# Design Review: A Nanobody Against an Imm33 Domain-Containing Protein

## The starting design and how it sat

The target was an immunity protein Imm33 domain-containing protein from Chitinimonas sp. BJB300. The binder was a nanobody, numbered sequentially along the chain. Every structure here was modelled and every verdict on binding came from a computed interface score, so nothing was measured.

Target sequence: MKHYRLEKNHIRPLAEGHGLAMVSDMVTVEGYTVAYMYRDEPEDADDSGWRFFAGNESDAYIDNAKNFSLLDVNVIANYDETIIPLLDSPVGSAFDKGEEGETFYDVSE

Starting binder sequence: QVQLVESGGGLVQPGRSLRLSCAASGYIFKYNSMAWYRQAPGKQRELVASILSVAFIDYADSVKGRFTISRDNGKNTVYLQMNSLKPEDTAVYYCNVRAGGYWGQGTQVTVSS

Here is the predicted structure of the unmutated complex.
Amino acid sequence: MKHYRLEKNHIRPLAEGHGLAMVSDMVTVEGYTVAYMYRDEPEDADDSGWRFFAGNESDAYIDNAKNFSLLDVNVIANYDETIIPLLDSPVGSAFDKGEEGETFYDVSE
Amino acid sequence: QVQLVESGGGLVQPGRSLRLSCAASGYIFKYNSMAWYRQAPGKQRELVASILSVAFIDYADSVKGRFTISRDNGKNTVYLQMNSLKPEDTAVYYCNVRAGGYWGQGTQVTVSS
């Protein structure tokens, strides 16, 4: 069982209605902000297509599905509100903060 | 910029195998999912398989158990091993990098007696 840093009763309605997304435990368990996000094609009707990463994950980390969670986009927005303005971006969109940035840049083009 | 070059297509008999390769040039962020799509004449392009890592792989139902996607991040390459090929697999196969929407020019696979 994972020990998420935010308890369920502390999750605010910041970005409801987008569906589920894959997120790295580096964000929700280890406390890093989202540094990379991209929108893949949804796998099913509940999937928003969004995939969120802290940007420090090794190849071995990404190879282990146990290091990731499928959570409502709203939950992830509570960990890092900077994702919110980008959530309506189309499939294929990608955004990166870089190593020390706090602002996402469009890297899909 | 990312450029994708597919290879490994050809004409084969039903029941045989082919291995497609897609070599990427330029920077591909390791969190970017890669995929194979195919398009047969008169049909819409369809997802065949996608891979982020060995833990996150998806296949179209029509190819499950016959096709295997893999990737080698050190070589910036994604592969599609196609076993037990059927005439219905005849199509142009396209490599795709999901974020950024980069596509290759495609490689023809023809399965015919």

All three binder loops met the target. In CDR1, Lys30 formed a salt bridge with target Asp59, while Tyr31 lay among target Tyr36, Phe53, Gly55, Glu57 and Ile62. In CDR2, Ser53 hydrogen-bonded through its side chain to the backbone of target Ile62, and Val54, Ala55 and Phe56 covered the stretch from Asp63 to Phe68. In CDR3, Arg98 paired with target Asp40, Ala99 rested on Tyr38, and the backbones of binder Gly100 and target Gly92 shared a hydrogen bond. This design was the first incumbent.

## A99Y

The A99Y mutant ranked worse than the incumbent, which stayed in place. Ala99, in CDR3, had packed against target Tyr38; the model could not place Tyr99 with confidence. The likely problem was size, since a large ring had to occupy a spot that had held a single methyl group.

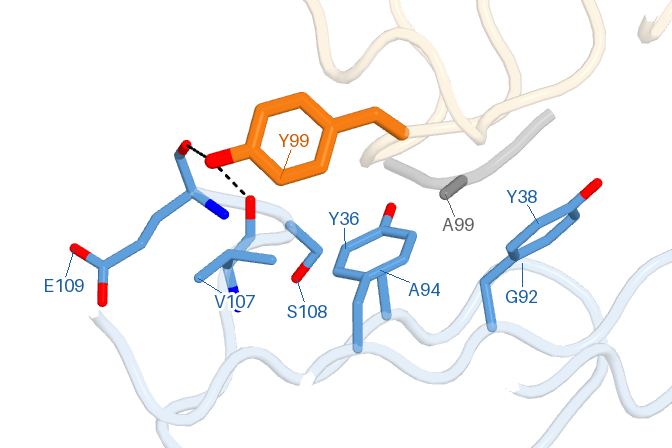
A99Y in close-up, with the old side chain in gray, the new one in orange and target residues, including Tyr38 and Gly92, in blue. Only one of the repeated predictions is pictured each time, with dashes for its possible hydrogen bonds; a bond that most other predictions lack is treated as absent in the text.

## Y31H

Swapping Tyr31 for histidine left the predicted affinity about the same, and the incumbent was kept. His31 still met target Tyr36, Phe53 and Ile62 and still hydrogen-bonded to Glu57, and its backbone gained a hydrogen bond to Tyr38. It gave up the side-chain hydrogen bonds to the backbone of Gly55 and Glu57. Histidine is also aromatic and polar, which may be why so little changed.

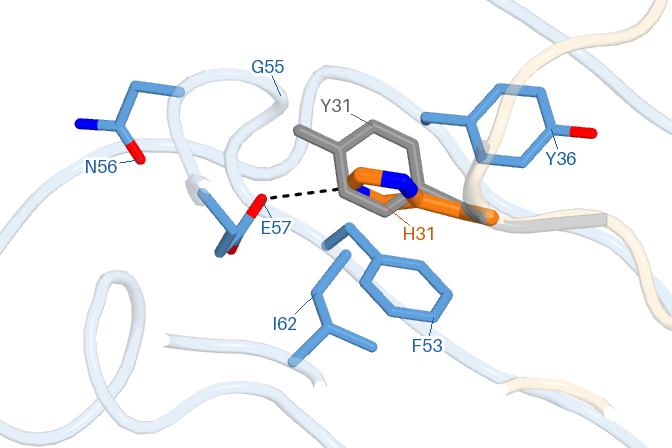
Y31H in close-up, with target Tyr36, Phe53, Glu57 and Ile62 among the residues drawn.

## G100P

The G100P mutant was predicted to improve binding and became the incumbent. Gly100's backbone hydrogen bond with target Gly92 was gone, but Pro100 packed against target Ala94, Val107 and Ser108. Nearby, binder Asn32 gained a hydrogen bond to Tyr36, while Phe29 lost its contact with that same residue. Proline's nonpolar surface probably suited Ala94 and Val107.

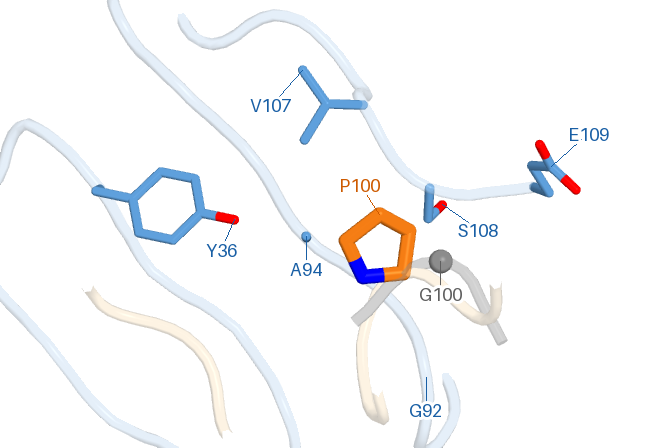
G100P in close-up, with target Gly92, Ala94, Val107 and Ser108 among the residues drawn.

## R98W

With R98W, predicted affinity decreased by a large margin, so the incumbent stood. Arg98 had packed against target Asp40 and formed a salt bridge with it, whereas Trp98 had no reliable placement. Tryptophan is neutral and cannot replace that charge pairing, which plausibly explains the drop.

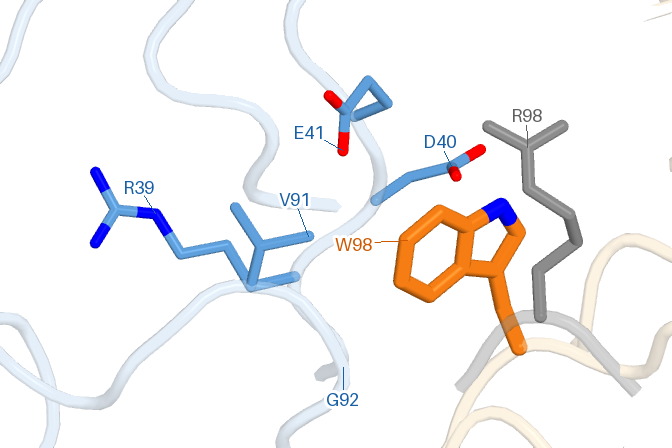
R98W in close-up, with target Arg39, Asp40 and Glu41 among the residues drawn.

## G101P

A second CDR3 proline, G101P, ranked better and was carried forward as the new incumbent. Gly101 had made only marginal contact with target Gly92 and Glu109; Pro101 packed properly against Gly92. Binder Ser33 also gained a side-chain hydrogen bond to Tyr38, though Pro100 lost its contact with Ala94. The added nonpolar surface beside Gly92 may account for the gain.

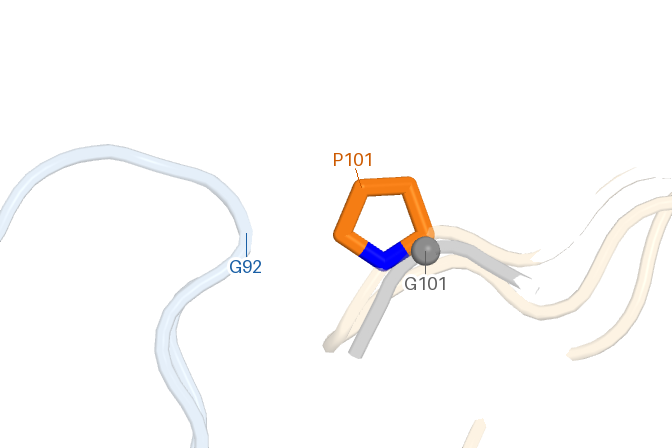
G101P in close-up, beside target Gly92.

## Y31K/A99I

The double mutant Y31K/A99I was expected to be a far weaker binder, and the incumbent remained. Tyr31 had been surrounded by target Tyr36, Phe53, Gly55, Glu57 and Ile62, and Ala99 had touched Tyr38 and Gly92. Neither replacement could be positioned with confidence. Lysine lacks the aromatic ring that had filled the CDR1 site, a possible cause, but the pair does not show which mutation did the harm.

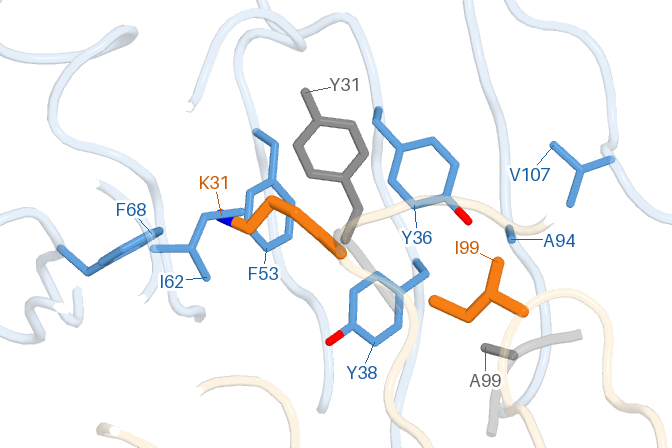
Y31K/A99I laid onto the earlier design's pose, with target Tyr36, Tyr38, Phe53 and Ile62 among the residues drawn.

## A99G/Y102N

This pair ranked worse, and the incumbent was retained. Gly99 kept only faint contact near target Glu41, Val91 and Gly92, in place of alanine's packing on Tyr38 and Gly92. Tyr102 had only grazed Val107 and Ser108, and Asn102 held no lasting contact. Pro101 also came away from Gly92. Losing the methyl group at position 99 may have loosened this region, though the two mutations cannot be separated.

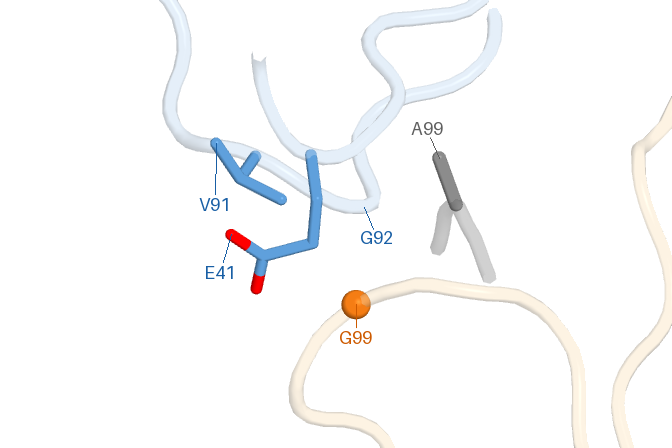
A99G with the old binder laid onto the new pose, alongside target Glu41, Val91 and Gly92.

## L52V

The L52V mutant was predicted to impair binding and was not adopted. Leu52, in CDR2, had packed against target Ile62, and Val52 met Met22 instead. The neighbouring binder Ser53 lost both its hydrogen bond to the backbone of Ile62 and its contact with Asp63, while Ser33 gained a hydrogen bond to Asp40. The loosening of Ser53 is the likelier source of the loss.

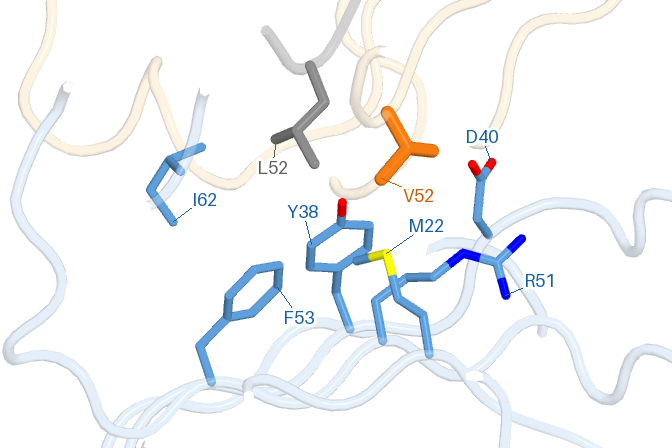
L52V in close-up, with target Met22, Tyr38, Phe53 and Ile62 among the residues drawn.

## Y31E

Glutamate at position 31 ranked far worse, leaving the incumbent unchanged. The tyrosine's contacts with target Tyr36, Phe53, Gly55, Glu57 and Ile62 had no dependable replacement, because Glu31 could not be placed with confidence. A negative charge next to target Glu57 would be expected to meet repulsion.

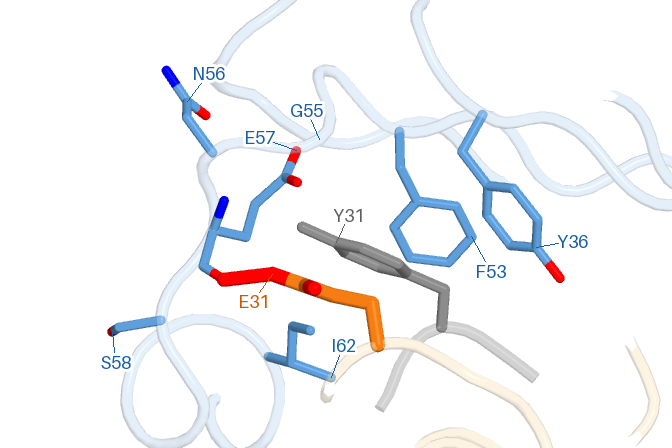
Y31E in close-up, with target Tyr36, Phe53, Glu57 and Ile62 among the residues drawn.

## A55R/P101Q

Predicted affinity decreased sharply for A55R/P101Q, and the incumbent held. Ala55 had nestled against target Asp63, Asn64 and Ala65, and Pro101 against Gly92; neither new side chain had a trustworthy position. Arginine's bulk may have been too much for the small CDR2 site, but the proline was lost at the same time, so the blame stays shared.

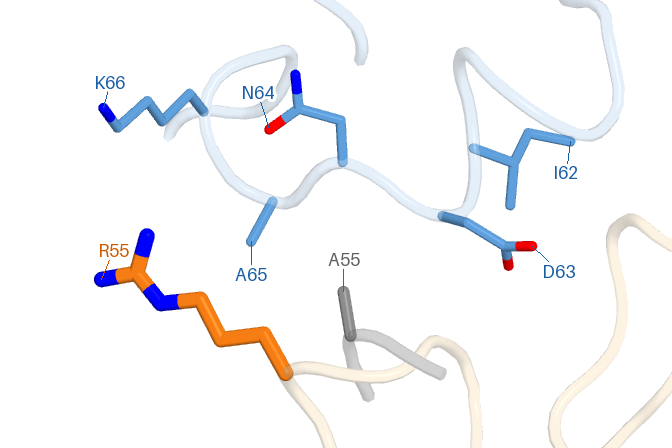
A55R in close-up, with target Asp63, Asn64 and Ala65 among the residues drawn.

## F29N/S33R

The F29N/S33R mutant was predicted to bind far better and became the incumbent. Phe29 had no lasting contact by this stage, while Asn29 packed against target Tyr36. Ser33 gave up its hydrogen bond to Tyr38, and Arg33 only skimmed Tyr38 and Asp40. Tyr31 regained a side-chain hydrogen bond to the backbone of Glu57. These contacts look too modest to explain so large a gain; a positive charge near Asp40 may have contributed. The two mutations were not tested apart.

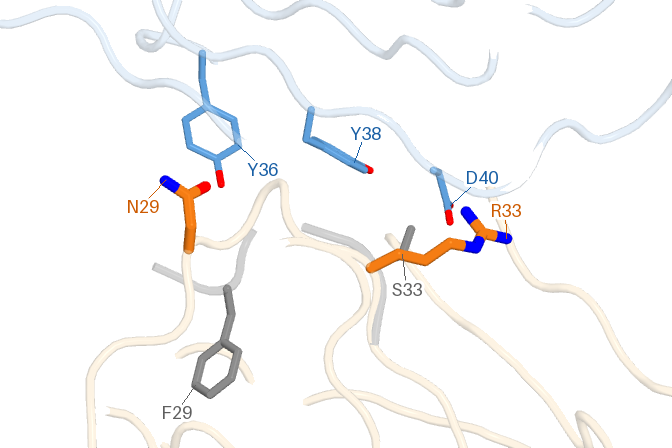
F29N/S33R in close-up, with target Tyr36, Tyr38 and Asp40.

## K30T/P100H

K30T/P100H was expected to be a much weaker binder, so the incumbent stayed. Lys30 had formed a salt bridge with target Asp59, hydrogen-bonded to the backbone of Glu57 and packed on Ile62, while Pro100 had covered Val107 and Ser108. Neither replacement was modelled with confidence. Threonine carries no charge to pair with Asp59, a plausible part of the loss, but the share due to each mutation is unknown.

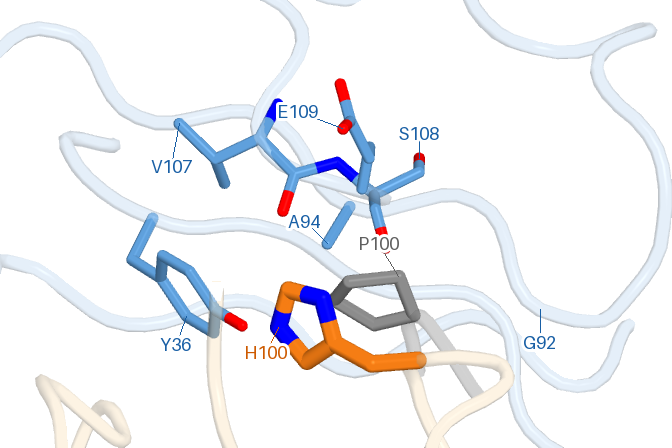
P100H in close-up, with target Ala94, Val107 and Ser108 among the residues drawn.

## R98H

The R98H mutant ranked level with the incumbent, which kept its arginine. His98 still packed against target Asp40 and swapped the salt bridge for a hydrogen bond. That retained polar link probably explains why the prediction hardly moved.

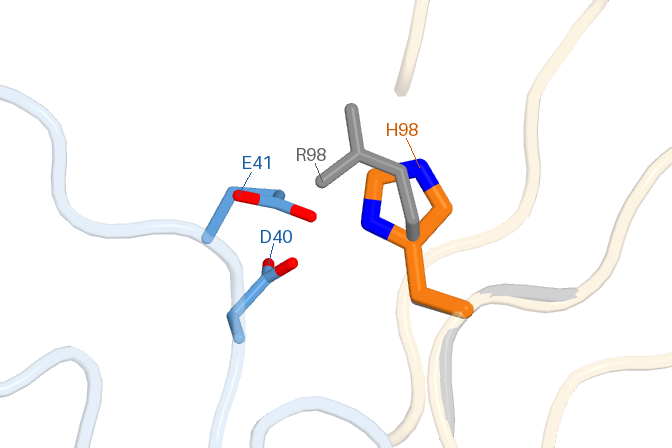
R98H in close-up, with target Asp40 and Glu41.

## S53G

Removing the Ser53 side chain was predicted to impair binding severely, and the mutation was dropped. The serine had hydrogen-bonded to the backbone of target Ile62 and packed against Ile62 and Asp63. Gly53 had no reliable pose, and glycine has no side chain with which to make that hydrogen bond.

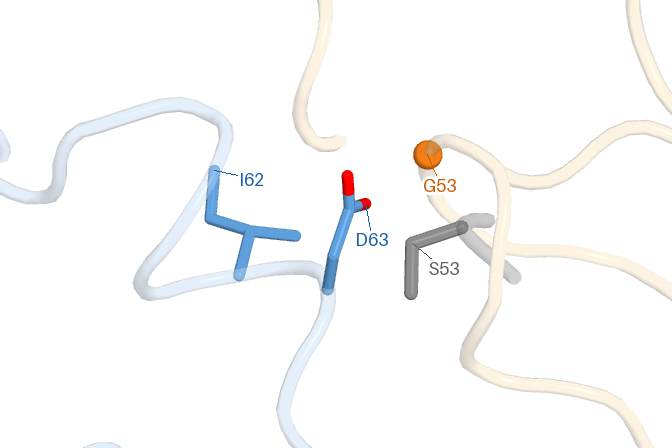
S53G in close-up, with target Ile62 and Asp63.

## S53G/D58S

Adding D58S to the same glycine mutation still ranked far worse than the incumbent, which remained. Asp58 had sat near target Glu43, two negative charges together, and Ser58 hydrogen-bonded to Glu43 instead. Gly53, however, only brushed Asp63. Lys30 lost its salt bridge with Asp59, and Ala55 lost contact with Asn64 and Ala65. Relieving the charge clash evidently did not make up for the other losses in the model.

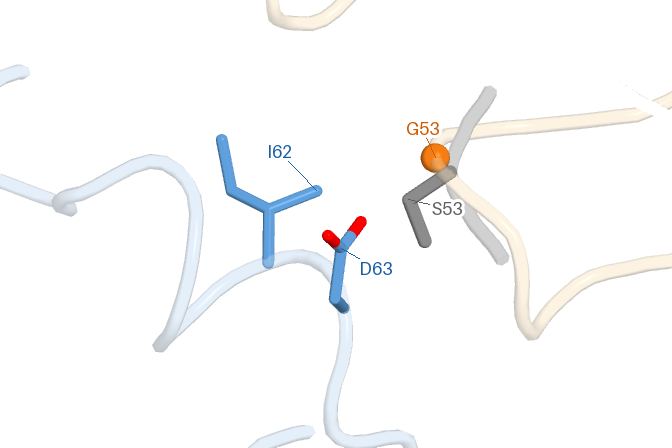
S53G from the S53G/D58S mutant in close-up, with target Ile62 and Asp63.

## L52V/R98L

For L52V/R98L, the predicted affinity was far lower, and the incumbent was kept. Val52 made only slight contact with target Tyr38. Leu98 packed against Tyr38 and Asp40 but, being uncharged, could not keep the salt bridge to Asp40, which may have been costly. Pro101 also lost Gly92. The result belongs to the pair, not to either mutation alone.

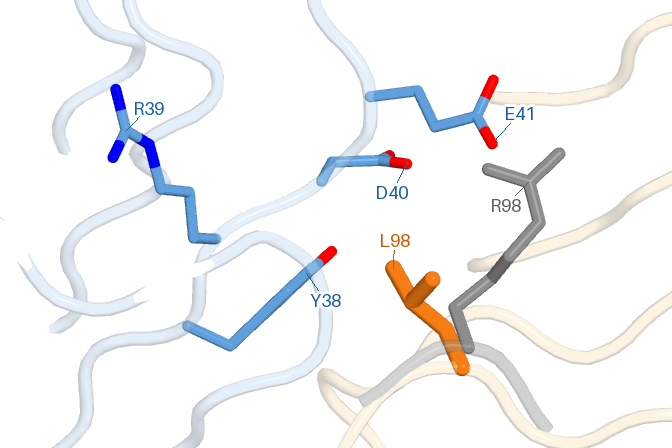
R98L in close-up, with target Tyr38, Asp40 and Glu41 among the residues drawn.

## A99Y on the current incumbent

Retried in the new background, A99Y ranked far worse and was not carried forward. Tyr99 was placed this time: it packed on target Tyr38 and Gly92 and even gained a hydrogen bond to Asp40. Around it, though, Arg98 lost its packing on Asp40, Pro101 lost Gly92, and Tyr31 lost its backbone hydrogen bond to Tyr38. The larger side chain probably disturbed its neighbours more than its own contacts repaid.

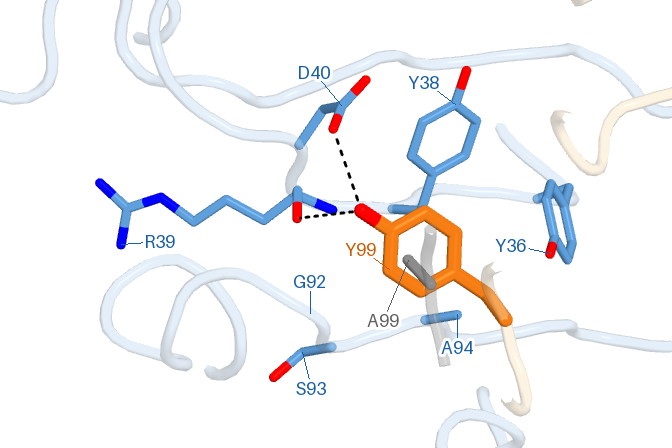
A99Y in the later background, with target Tyr38, Asp40 and Gly92 among the residues drawn.

## L52I

The L52I mutant was predicted to improve binding and replaced the incumbent. Ile52 itself made only light contact with target Met22, Tyr38 and Ile62, less than leucine's packing on Ile62. The visible gains were at binder Arg33, whose backbone hydrogen-bonded to Tyr38 and which now packed against Asp40, although it also came near the like-charged Arg51. The closer approach of Arg33 to the oppositely charged Asp40 may explain the improvement.

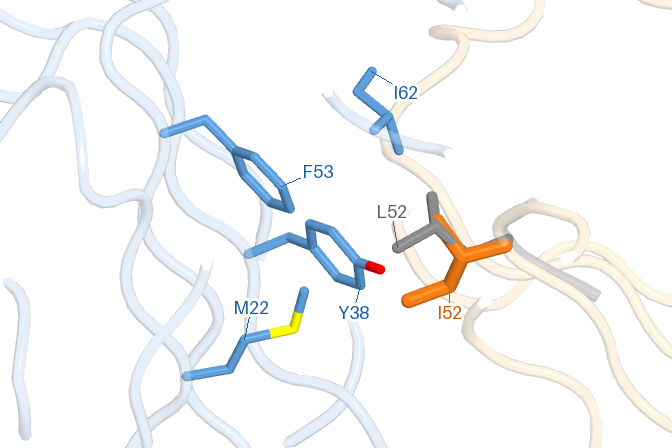
L52I in close-up, with target Met22, Tyr38, Phe53 and Ile62.

## The final design

The last incumbent was the best overall. It carried F29N, S33R, L52I, G100P and G101P, and was predicted to bind far better than the starting design.

Final binder sequence: QVQLVESGGGLVQPGRSLRLSCAASGYINKYNRMAWYRQAPGKQRELVASIISVAFIDYADSVKGRFTISRDNGKNTVYLQMNSLKPEDTAVYYCNVRAPPYWGQGTQVTVSS

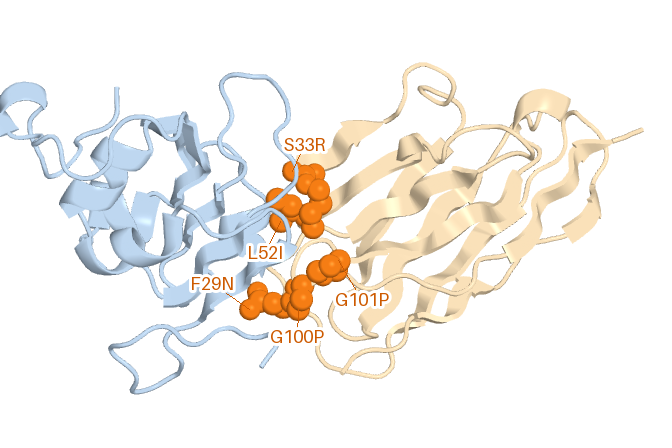
The whole final complex, with the target in pale blue, the binder in pale orange and the side chains that differ from the start as orange spheres.

## What this target wants from a binder

The predictions favored positive or hydrogen-bonding side chains opposite the target's acidic residues. At position 98, arginine and histidine ranked alike against Asp40, while tryptophan failed and leucine did so in a pair. Lys30 is worth keeping for Asp59, though threonine was tried only alongside P100H. Arg33 also reached Asp40, but its benefit was never separated from that of F29N.

Position 31 called for an aromatic, polar side chain: tyrosine and histidine ranked level, glutamate did badly, and lysine did badly in a pair. Ser53 should stay, since glycine ranked far worse both alone and with D58S. Position 52 was finely tuned, with isoleucine preferred to leucine and valine disfavored, and direct contacts alone do not explain that order.

Small side chains suited positions 55 and 99. Tyrosine at 99 ranked worse in two backgrounds; the evidence against isoleucine and glycine there, and against arginine at 55, comes only from pairs. Prolines at 100 and 101 each helped when added alone, offering nonpolar surface near Val107 and Gly92. Above all, the predictions advise against bulk at Ala99, negative charge at Tyr31, and any change that costs Ser53 its hold on Ile62.